User: The target is the SH2 domain of tyrosine-protein kinase isoform SRK1 from Spongilla lacustris.

Target sequence: WFLGKIKRVEAEKMLNQSFNQVGSFLIRDSETTPGDFSLSVKDQDRVRHYRVRRLEDGSLFVTRRSTFQILHELVDHYKIETDGLCCKLLYPC

Starting antibody Fv, numbered sequentially along each chain: VH: QVQLVESGPGRVKPSQTLSLTCTVSGDSISISGYYLNWIRQPAGKELEWIGRIFSSGNRKYNPSLKSRVTISVDRSKNEFSLTLNSVTAADTAVYFCGRESFETYDIYWGQGTLVTVSS VL: AIQMTQSPSTLSASVGDRVTITCRASQDIHIFVAWYQQKPGKAPKLLIYDASNLQSGVPTRFSGSGSGTEFTLTISSLQPDDFASYYCQQDFGTTTFGRGTKVEIK

Modelled complex:
Amino acid sequence: WFLGKIKRVEAEKMLNQSFNQVGSFLIRDSETTPGDFSLSVKDQDRVRHYRVRRLEDGSLFVTRRSTFQILHELVDHYKIETDGLCCKLLYPC
Amino acid sequence: QVQLVESGPGRVKPSQTLSLTCTVSGDSISISGYYLNWIRQPAGKELEWIGRIFSSGNRKYNPSLKSRVTISVDRSKNEFSLTLNSVTAADTAVYFCGRESFETYDIYWGQGTLVTVSS
Amino acid sequence: AIQMTQSPSTLSASVGDRVTITCRASQDIHIFVAWYQQKPGKAPKLLIYDASNLQSGVPTRFSGSGSGTEFTLTISSLQPDDFASYYCQQDFGTTTFGRGTKVEIK
Repeated sequence: WFLGKIKRVEAEKMLNQSFNQVGSFLIRDSETTPGDFSLSVKDQDRVRHYRVRRLEDGSLFVTRRSTFQILHELVDHYKIETDGLCCKLLYPC
Repeated sequence: QVQLVESGPGRVKPSQTLSLTCTVSGDSISISGYYLNWIRQPAGKELEWIGRIFSSGNRKYNPSLKSRVTISVDRSKNEFSLTLNSVTAADTAVYFCGRESFETYDIYWGQGTLVTVSS
Repeated sequence: AIQMTQSPSTLSASVGDRVTITCRASQDIHIFVAWYQQKPGKAPKLLIYDASNLQSGVPTRFSGSGSGTEFTLTISSLQPDDFASYYCQQDFGTTTFGRGTKVEIK
């Protein structure tokens, strides 16, 4: 699910391929903030993009409800809980 | 561009149930994938968060109100509602509904509706 | 519940003044503070999210800072439109507002 330095448009193109369904997702490098990430998720009507941001201690967060040490913990959490995302992270792209 | 409008009775008698509806309209009229909030403000006093619902039905309430509050969603009408049971004069306030996104960090509030609790 | 202690309750200032409003959280909430402006009879308007991020359309004279338990909202040069009430809001899990600061003309 981690695709590195792909752009938002490329992420949308990949997630809109016909074999991807609601809950298909990827994580990519942030285009605007080095060291941050973007979470791109296929929703029913469009691809949604969320910023994965860092606190000063290096922890990651998306929705202000939970913080994570590494991306794998973040992904594992949102497989089980939507917790402010449009849907669960069901299908790695 | 997104508009939220609160509707409901302006007056409720003590011990009865306050019910409000928030209708979402405009360019982005969906309530799916958003947090939907209710807040209130008594005249001359502070803002108070009542609670929120995520579109999947996951709810969180202010602990001081939790026993009396229900927030519900009707996706087919782009509406969400507040029910507050057993009201007293302390529940007299302007009530605001809000829609917030963790995707864009946008939040939109309604203009508010005054609810007065009196005999 | 997380308490937010906002100060001062009322602030008198003149146009052009630098204004600083503070909030203290009862526990570490990282950066998860928002600042709102509210005028009488109006809905609150978001100014700052996540302690320091300026909301789109908000004038650059507004800024926020802080992390952990101490947070500030600064207006670098007060304008006539800035006479209003200001609220901090924590959003770490639950939501709590500060009691507000009324900024009045001196």

Model: All structures and outcomes here are computed predictions, not experimental measurements.

User: What does VL D50S do?

Model: It is predicted to impair binding greatly. VL D50, in CDR-L2, rests against target R53 and forms salt bridges with both R53 and R64. The serine candidate has no reliably modelled complex, but a neutral side chain cannot balance those arginines, which probably explains the loss. The starting design remains the current lead.

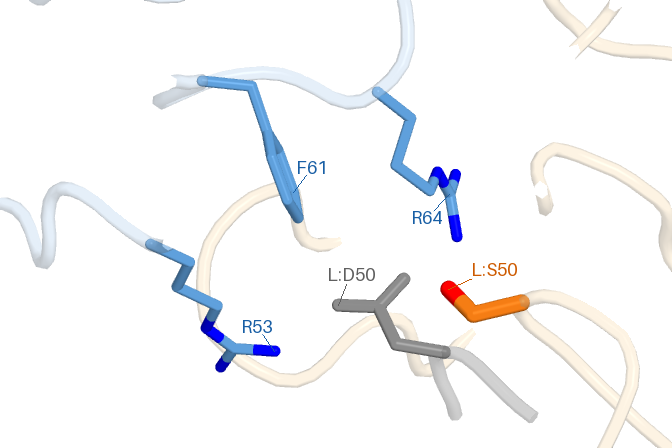
VL D50S near target R53, F61 and R64, with the old side chain gray, the new one orange and target residues blue. These views use one predicted model apiece and draw its polar contacts as dashes; only those that persist from model to model count as bonds in the text.

User: What about VH S32D?

Model: Computed binding goes down. VH S32, in CDR-H1, only grazes target R48. An acid near an arginine might seem attractive, but the aspartate cannot be placed with confidence, and the contacts leave the decline unexplained. Serine stays.

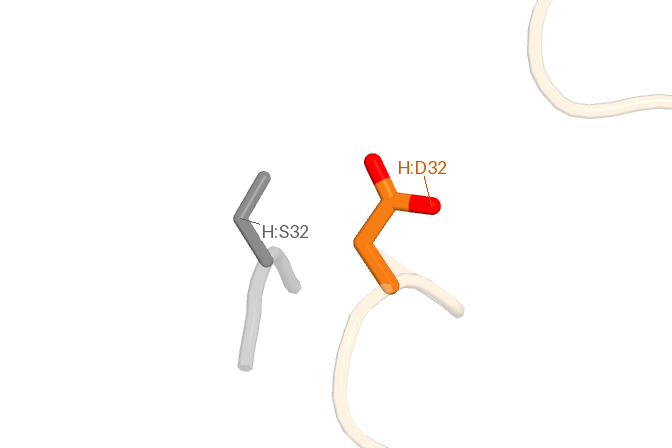
VH S32D, with no target residue close enough to be drawn.

User: How does VH E103L fare?

Model: It is expected to reduce affinity sharply. VH E103, in CDR-H3, forms salt bridges with target R46 and R48, lies against R48 and Y50, and hydrogen bonds to the backbone of H49. No dependable pose emerges with leucine, whose side chain can supply neither the charge nor the hydrogen bond. That is the likely cost, and glutamate is kept.

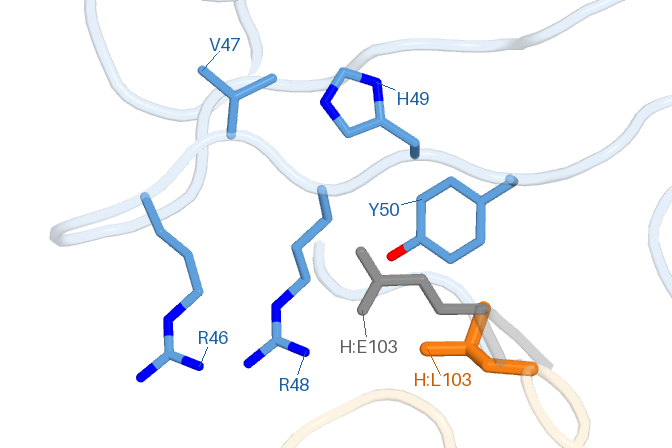
VH E103L beside target R46, V47, R48, H49 and Y50.

User: And VH R52Y?

Model: This mutation is predicted to be harmful. VH R52, in CDR-H2, touches target R65, bringing two positive charges together. Tyrosine keeps the contact, removes the repulsion and adds a hydrogen bond, while new contacts appear elsewhere with target T82, G84 and C86. However, VH Y35 loses its hydrogen bond to target R65, and VH E103 loses its salt bridge to R48 and its hydrogen bond to H49. Those losses may outweigh the gains, so the current lead stands.

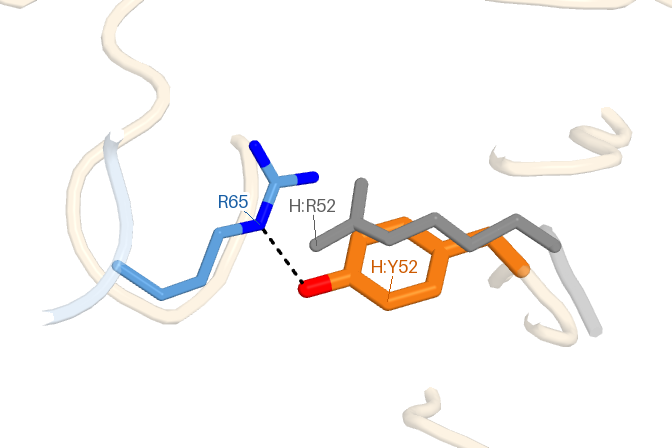
VH R52Y next to target R65.

User: What happens with VH G33R?

Model: Computed binding drops steeply, and glycine stays. VH G33, in CDR-H1, just brushes target C86. The arginine candidate's placement is uncertain, but a long, positive side chain could crowd this spot or be repelled by target R46 and R48.

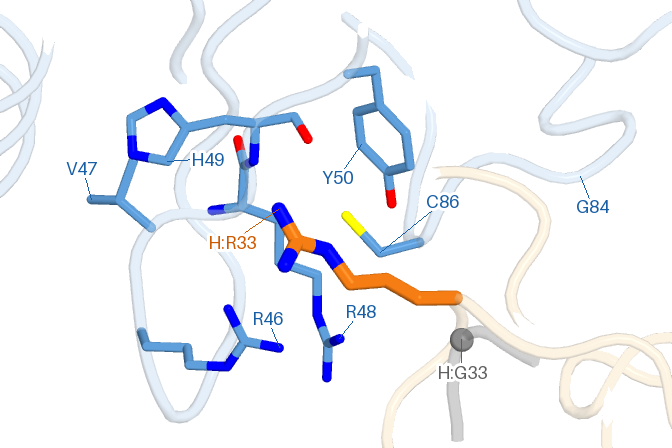
VH G33R laid onto the earlier design's pose, with target residues including R46, R48, Y50 and C86.

User: What is the effect of VL F92L?

Model: It is predicted to impair binding and is not kept. VL F92, in CDR-L3, makes only marginal contact with target R64, and the leucine candidate gives no trustworthy structure. So faint a contact does not explain the result.

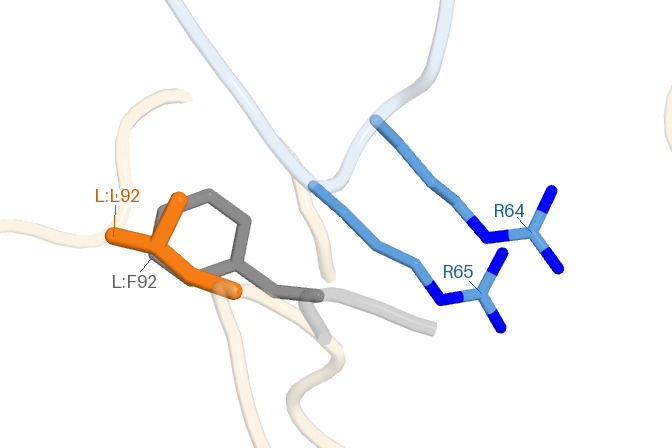
VL F92L near target R64 and R65.

User: How about VH F54A?

Model: It is expected to reduce affinity. The ring of VH F54, in CDR-H2, lies over target G84 and L85. Alanine is probably too small to cover that stretch of loop, although its own contacts cannot be modelled reliably. Phenylalanine remains.

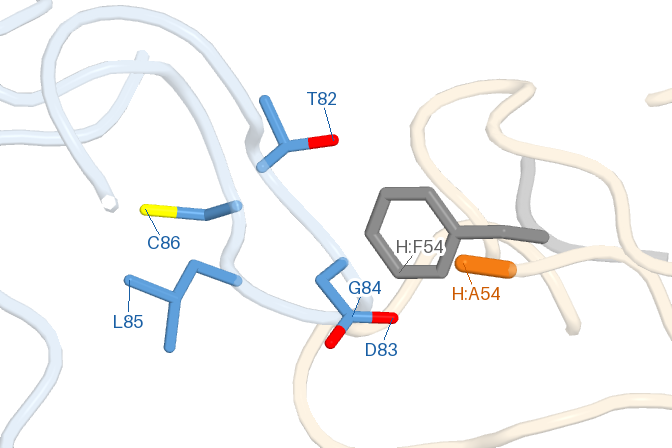
VH F54A beside target T82, D83, G84, L85 and C86.

User: What does VH Y105F do?

Model: It is predicted to be very harmful. VH Y105, in CDR-H3, leans on target R51, and phenylalanine differs only by lacking the hydroxyl. That suggests the polar tip matters in these charged surroundings, but no hydrogen bond to the target accounts for it, and the candidate's pose is unresolved. Tyrosine is retained.

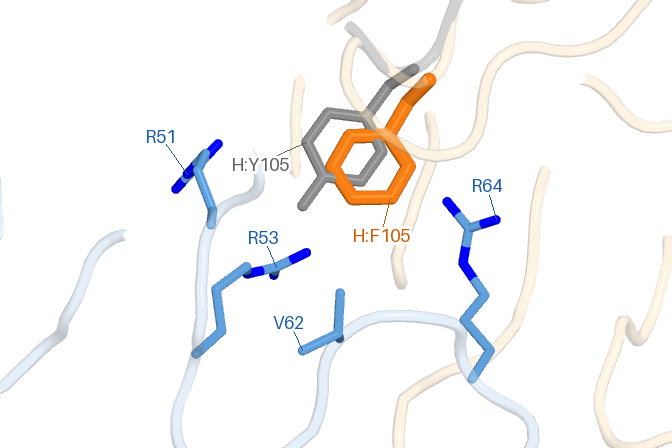
VH Y105F laid onto the earlier design's pose, with target R51, R53, V62 and R64.

User: And VL G93Y?

Model: This one is predicted to be harmless, leaving computed binding about the same. VL G93, in CDR-L3, hydrogen bonds through its backbone to target R65, whereas tyrosine only skims R64 and R65. Meanwhile the VL D91 backbone picks up a hydrogen bond to target R65, and VH F102 and VL F92 settle against R64. The changes may cancel out, and the mutation is not carried forward.

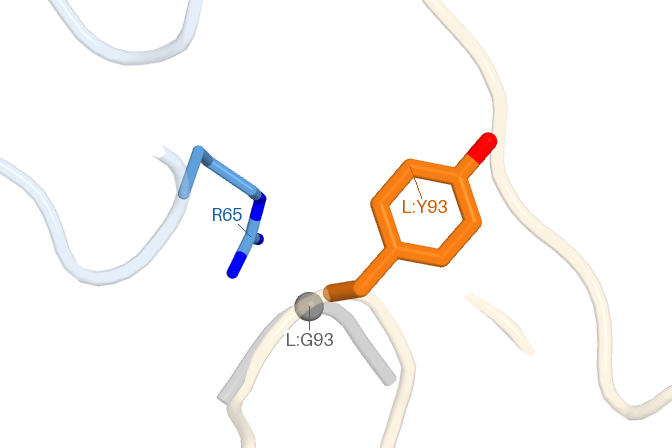
VL G93Y next to target R65.

User: What about VH E103T?

Model: Computed binding falls a long way, so glutamate stays. Threonine can form hydrogen bonds, but it is short and uncharged, and this candidate has no convincing pose. Together with the leucine result, this suggests that polarity alone cannot replace an acid reaching target R46 and R48.

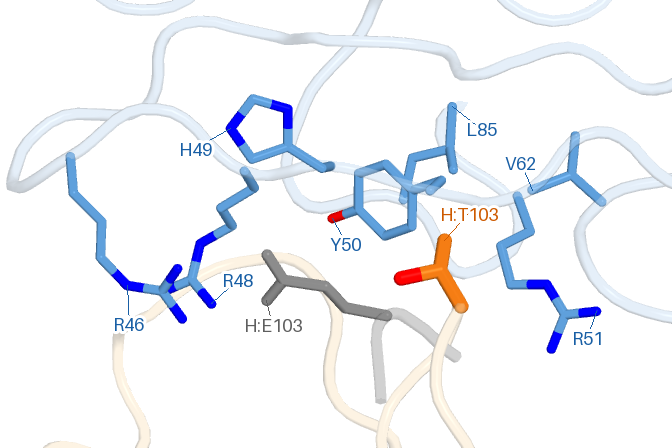
VH E103T laid onto the earlier design's pose, with target residues including R46, R48, H49 and Y50.

User: How does VH F102L fare?

Model: It is predicted to improve binding. VH F102, in CDR-H3, sits against target T63 and G84. Leucine keeps both contacts and adds target Y50, while VL F92 comes to rest on R64. A smaller, branched hydrophobic side chain may fit this space better than a flat ring. This candidate becomes the current lead.

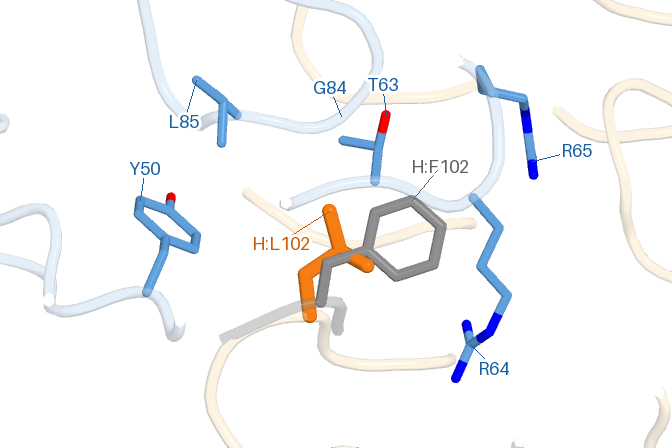
VH F102L among target Y50, T63, R64, R65, G84 and L85.

User: What does VL F92H do on that background?

Model: It is expected to enhance affinity. In the current lead, VL F92 lies against target R64. Histidine instead hydrogen bonds to the R64 backbone and touches target R65. A ring with polar nitrogens seems to suit this loop, which also fits the earlier decline with leucine, a side chain unable to form that bond. The current lead now carries VH F102L and VL F92H.

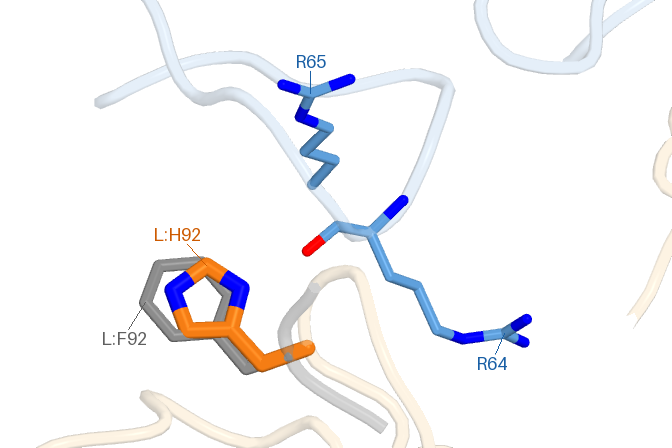
VL F92H beside target R64 and R65.

User: What happens with VL D91V?

Model: It is predicted to impair binding severely. VL D91, in CDR-L3, touches target R64 and forms a salt bridge with it. Valine still touches R64 and gains a backbone hydrogen bond to target R65, but the salt bridge disappears, as does the one from VH E100 to R64. Losing two acidic partners of one arginine is the likely cause. The current lead is unchanged.

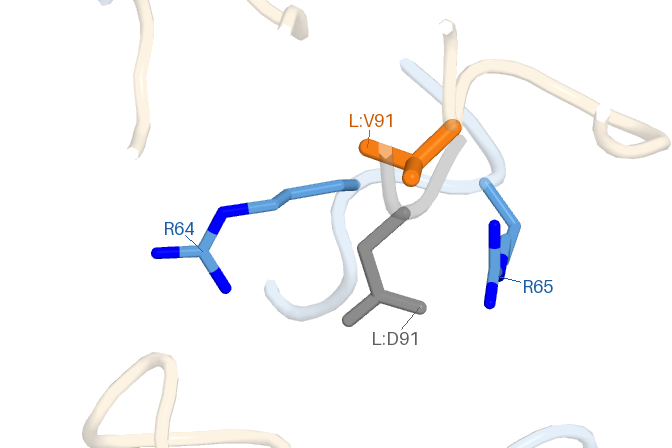
VL D91V near target R64 and R65.

User: And VH G33D?

Model: Computed binding goes down sharply. In the current lead, VH G33 scarcely meets target R48 and C86, while aspartate forms salt bridges with R46 and R48. Yet VH S32 loses its backbone hydrogen bond to target R48, VH S56 loses its hold on T82, and VH R52 comes near the like-charged R65, although VH Y35 gains contacts. Since both arginine and aspartate fare badly, glycine's small size or backbone freedom may matter more than charge. It stays.

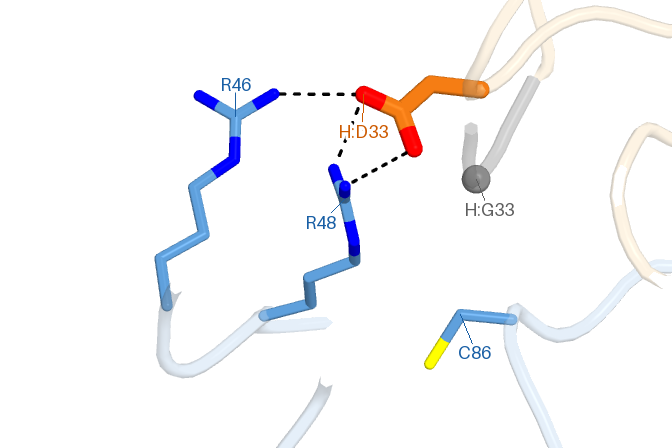
VH G33D near target R46, R48 and C86.

User: What does VH F54A do in the current lead?

Model: It is again predicted to be harmful. Here VH F54 covers target D83 and G84, and alanine reaches only D83. VH Y35 gains contacts with target R65 and D83, but hydrogen bonds from VH S32 to R48 and VH S56 to T82 are lost. Both backgrounds suggest that this loop favors a broad side chain, and phenylalanine is kept.

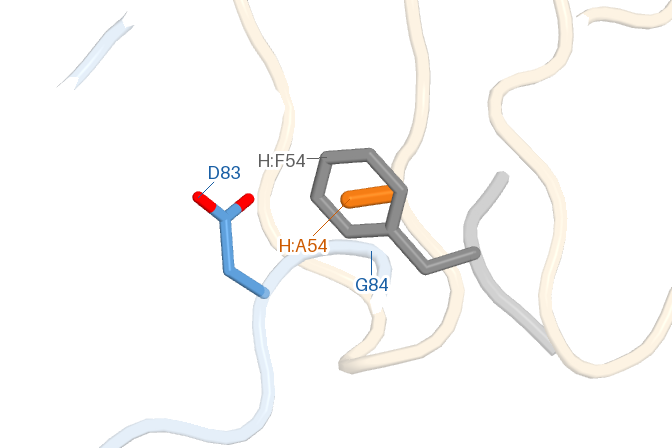
VH F54A beside target D83 and G84.

User: How about VH E103D?

Model: It is expected to reduce affinity greatly. Glutamate engages target R46, R48, H49 and Y50, whereas aspartate holds no stable contact with the target despite having the same charge. VH Y105 also parts from target R51. Aspartate is one methylene shorter, so the three substitutions here suggest that both reach and charge are needed. The mutation is dropped.

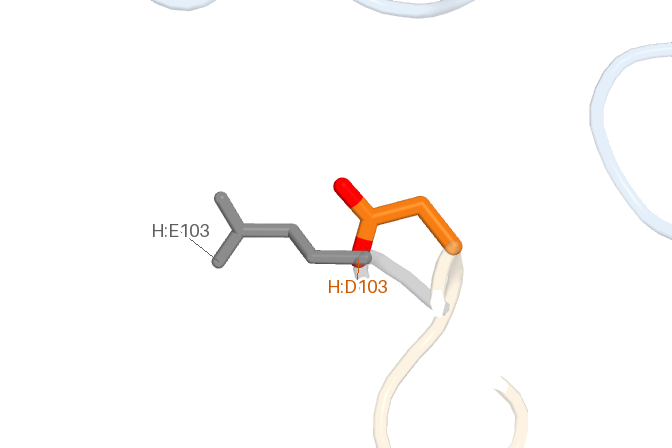
VH E103D with the old binder laid onto the new pose and no target residue close enough to be drawn.

User: Which design comes out best overall?

Model: It is the candidate with VH F102L and VL F92H. Its predicted binding is far better than that of the starting design, and its interface is modelled with moderate confidence.

Its sequence is: VH: QVQLVESGPGRVKPSQTLSLTCTVSGDSISISGYYLNWIRQPAGKELEWIGRIFSSGNRKYNPSLKSRVTISVDRSKNEFSLTLNSVTAADTAVYFCGRESLETYDIYWGQGTLVTVSS VL: AIQMTQSPSTLSASVGDRVTITCRASQDIHIFVAWYQQKPGKAPKLLIYDASNLQSGVPTRFSGSGSGTEFTLTISSLQPDDFASYYCQQDHGTTTFGRGTKVEIK

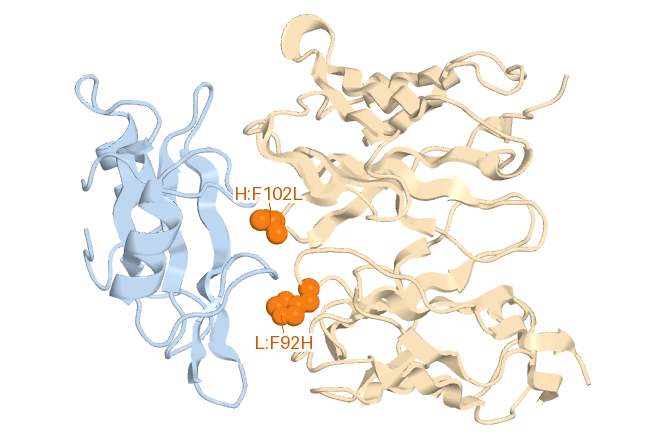
The whole final complex, with the target pale blue, the binder pale orange, and the side chains changed by VH F102L and VL F92H as orange spheres.

User: What does this target want from a binder?

Model: The predictions favor precisely placed acids against its arginine-rich surface. VH E103 appears to need glutamate's full length to reach target R46 and R48. VL D50 pairs with target R53 and joins VL D91 and VH E100 around R64.

Around those charges, they favor leucine at VH 102 against target Y50, and histidine at VL 92, bonded to the target R64 backbone. Aromatic side chains are preferred at VH F54, over target D83 and G84, and at VH Y105, hydroxyl included, against R51. VL H30, I31 and F32 cover target L55, with VL F32 also reaching F61, though no mutation tests them.

The predictions argue against neutralizing VH E103, VL D50 or VL D91, shortening VH E103, trimming VH F54, or putting either charge at VH G33. They also show that a new salt bridge or a relieved repulsion can come with lower computed binding, so each local gain needs weighing against contacts lost elsewhere.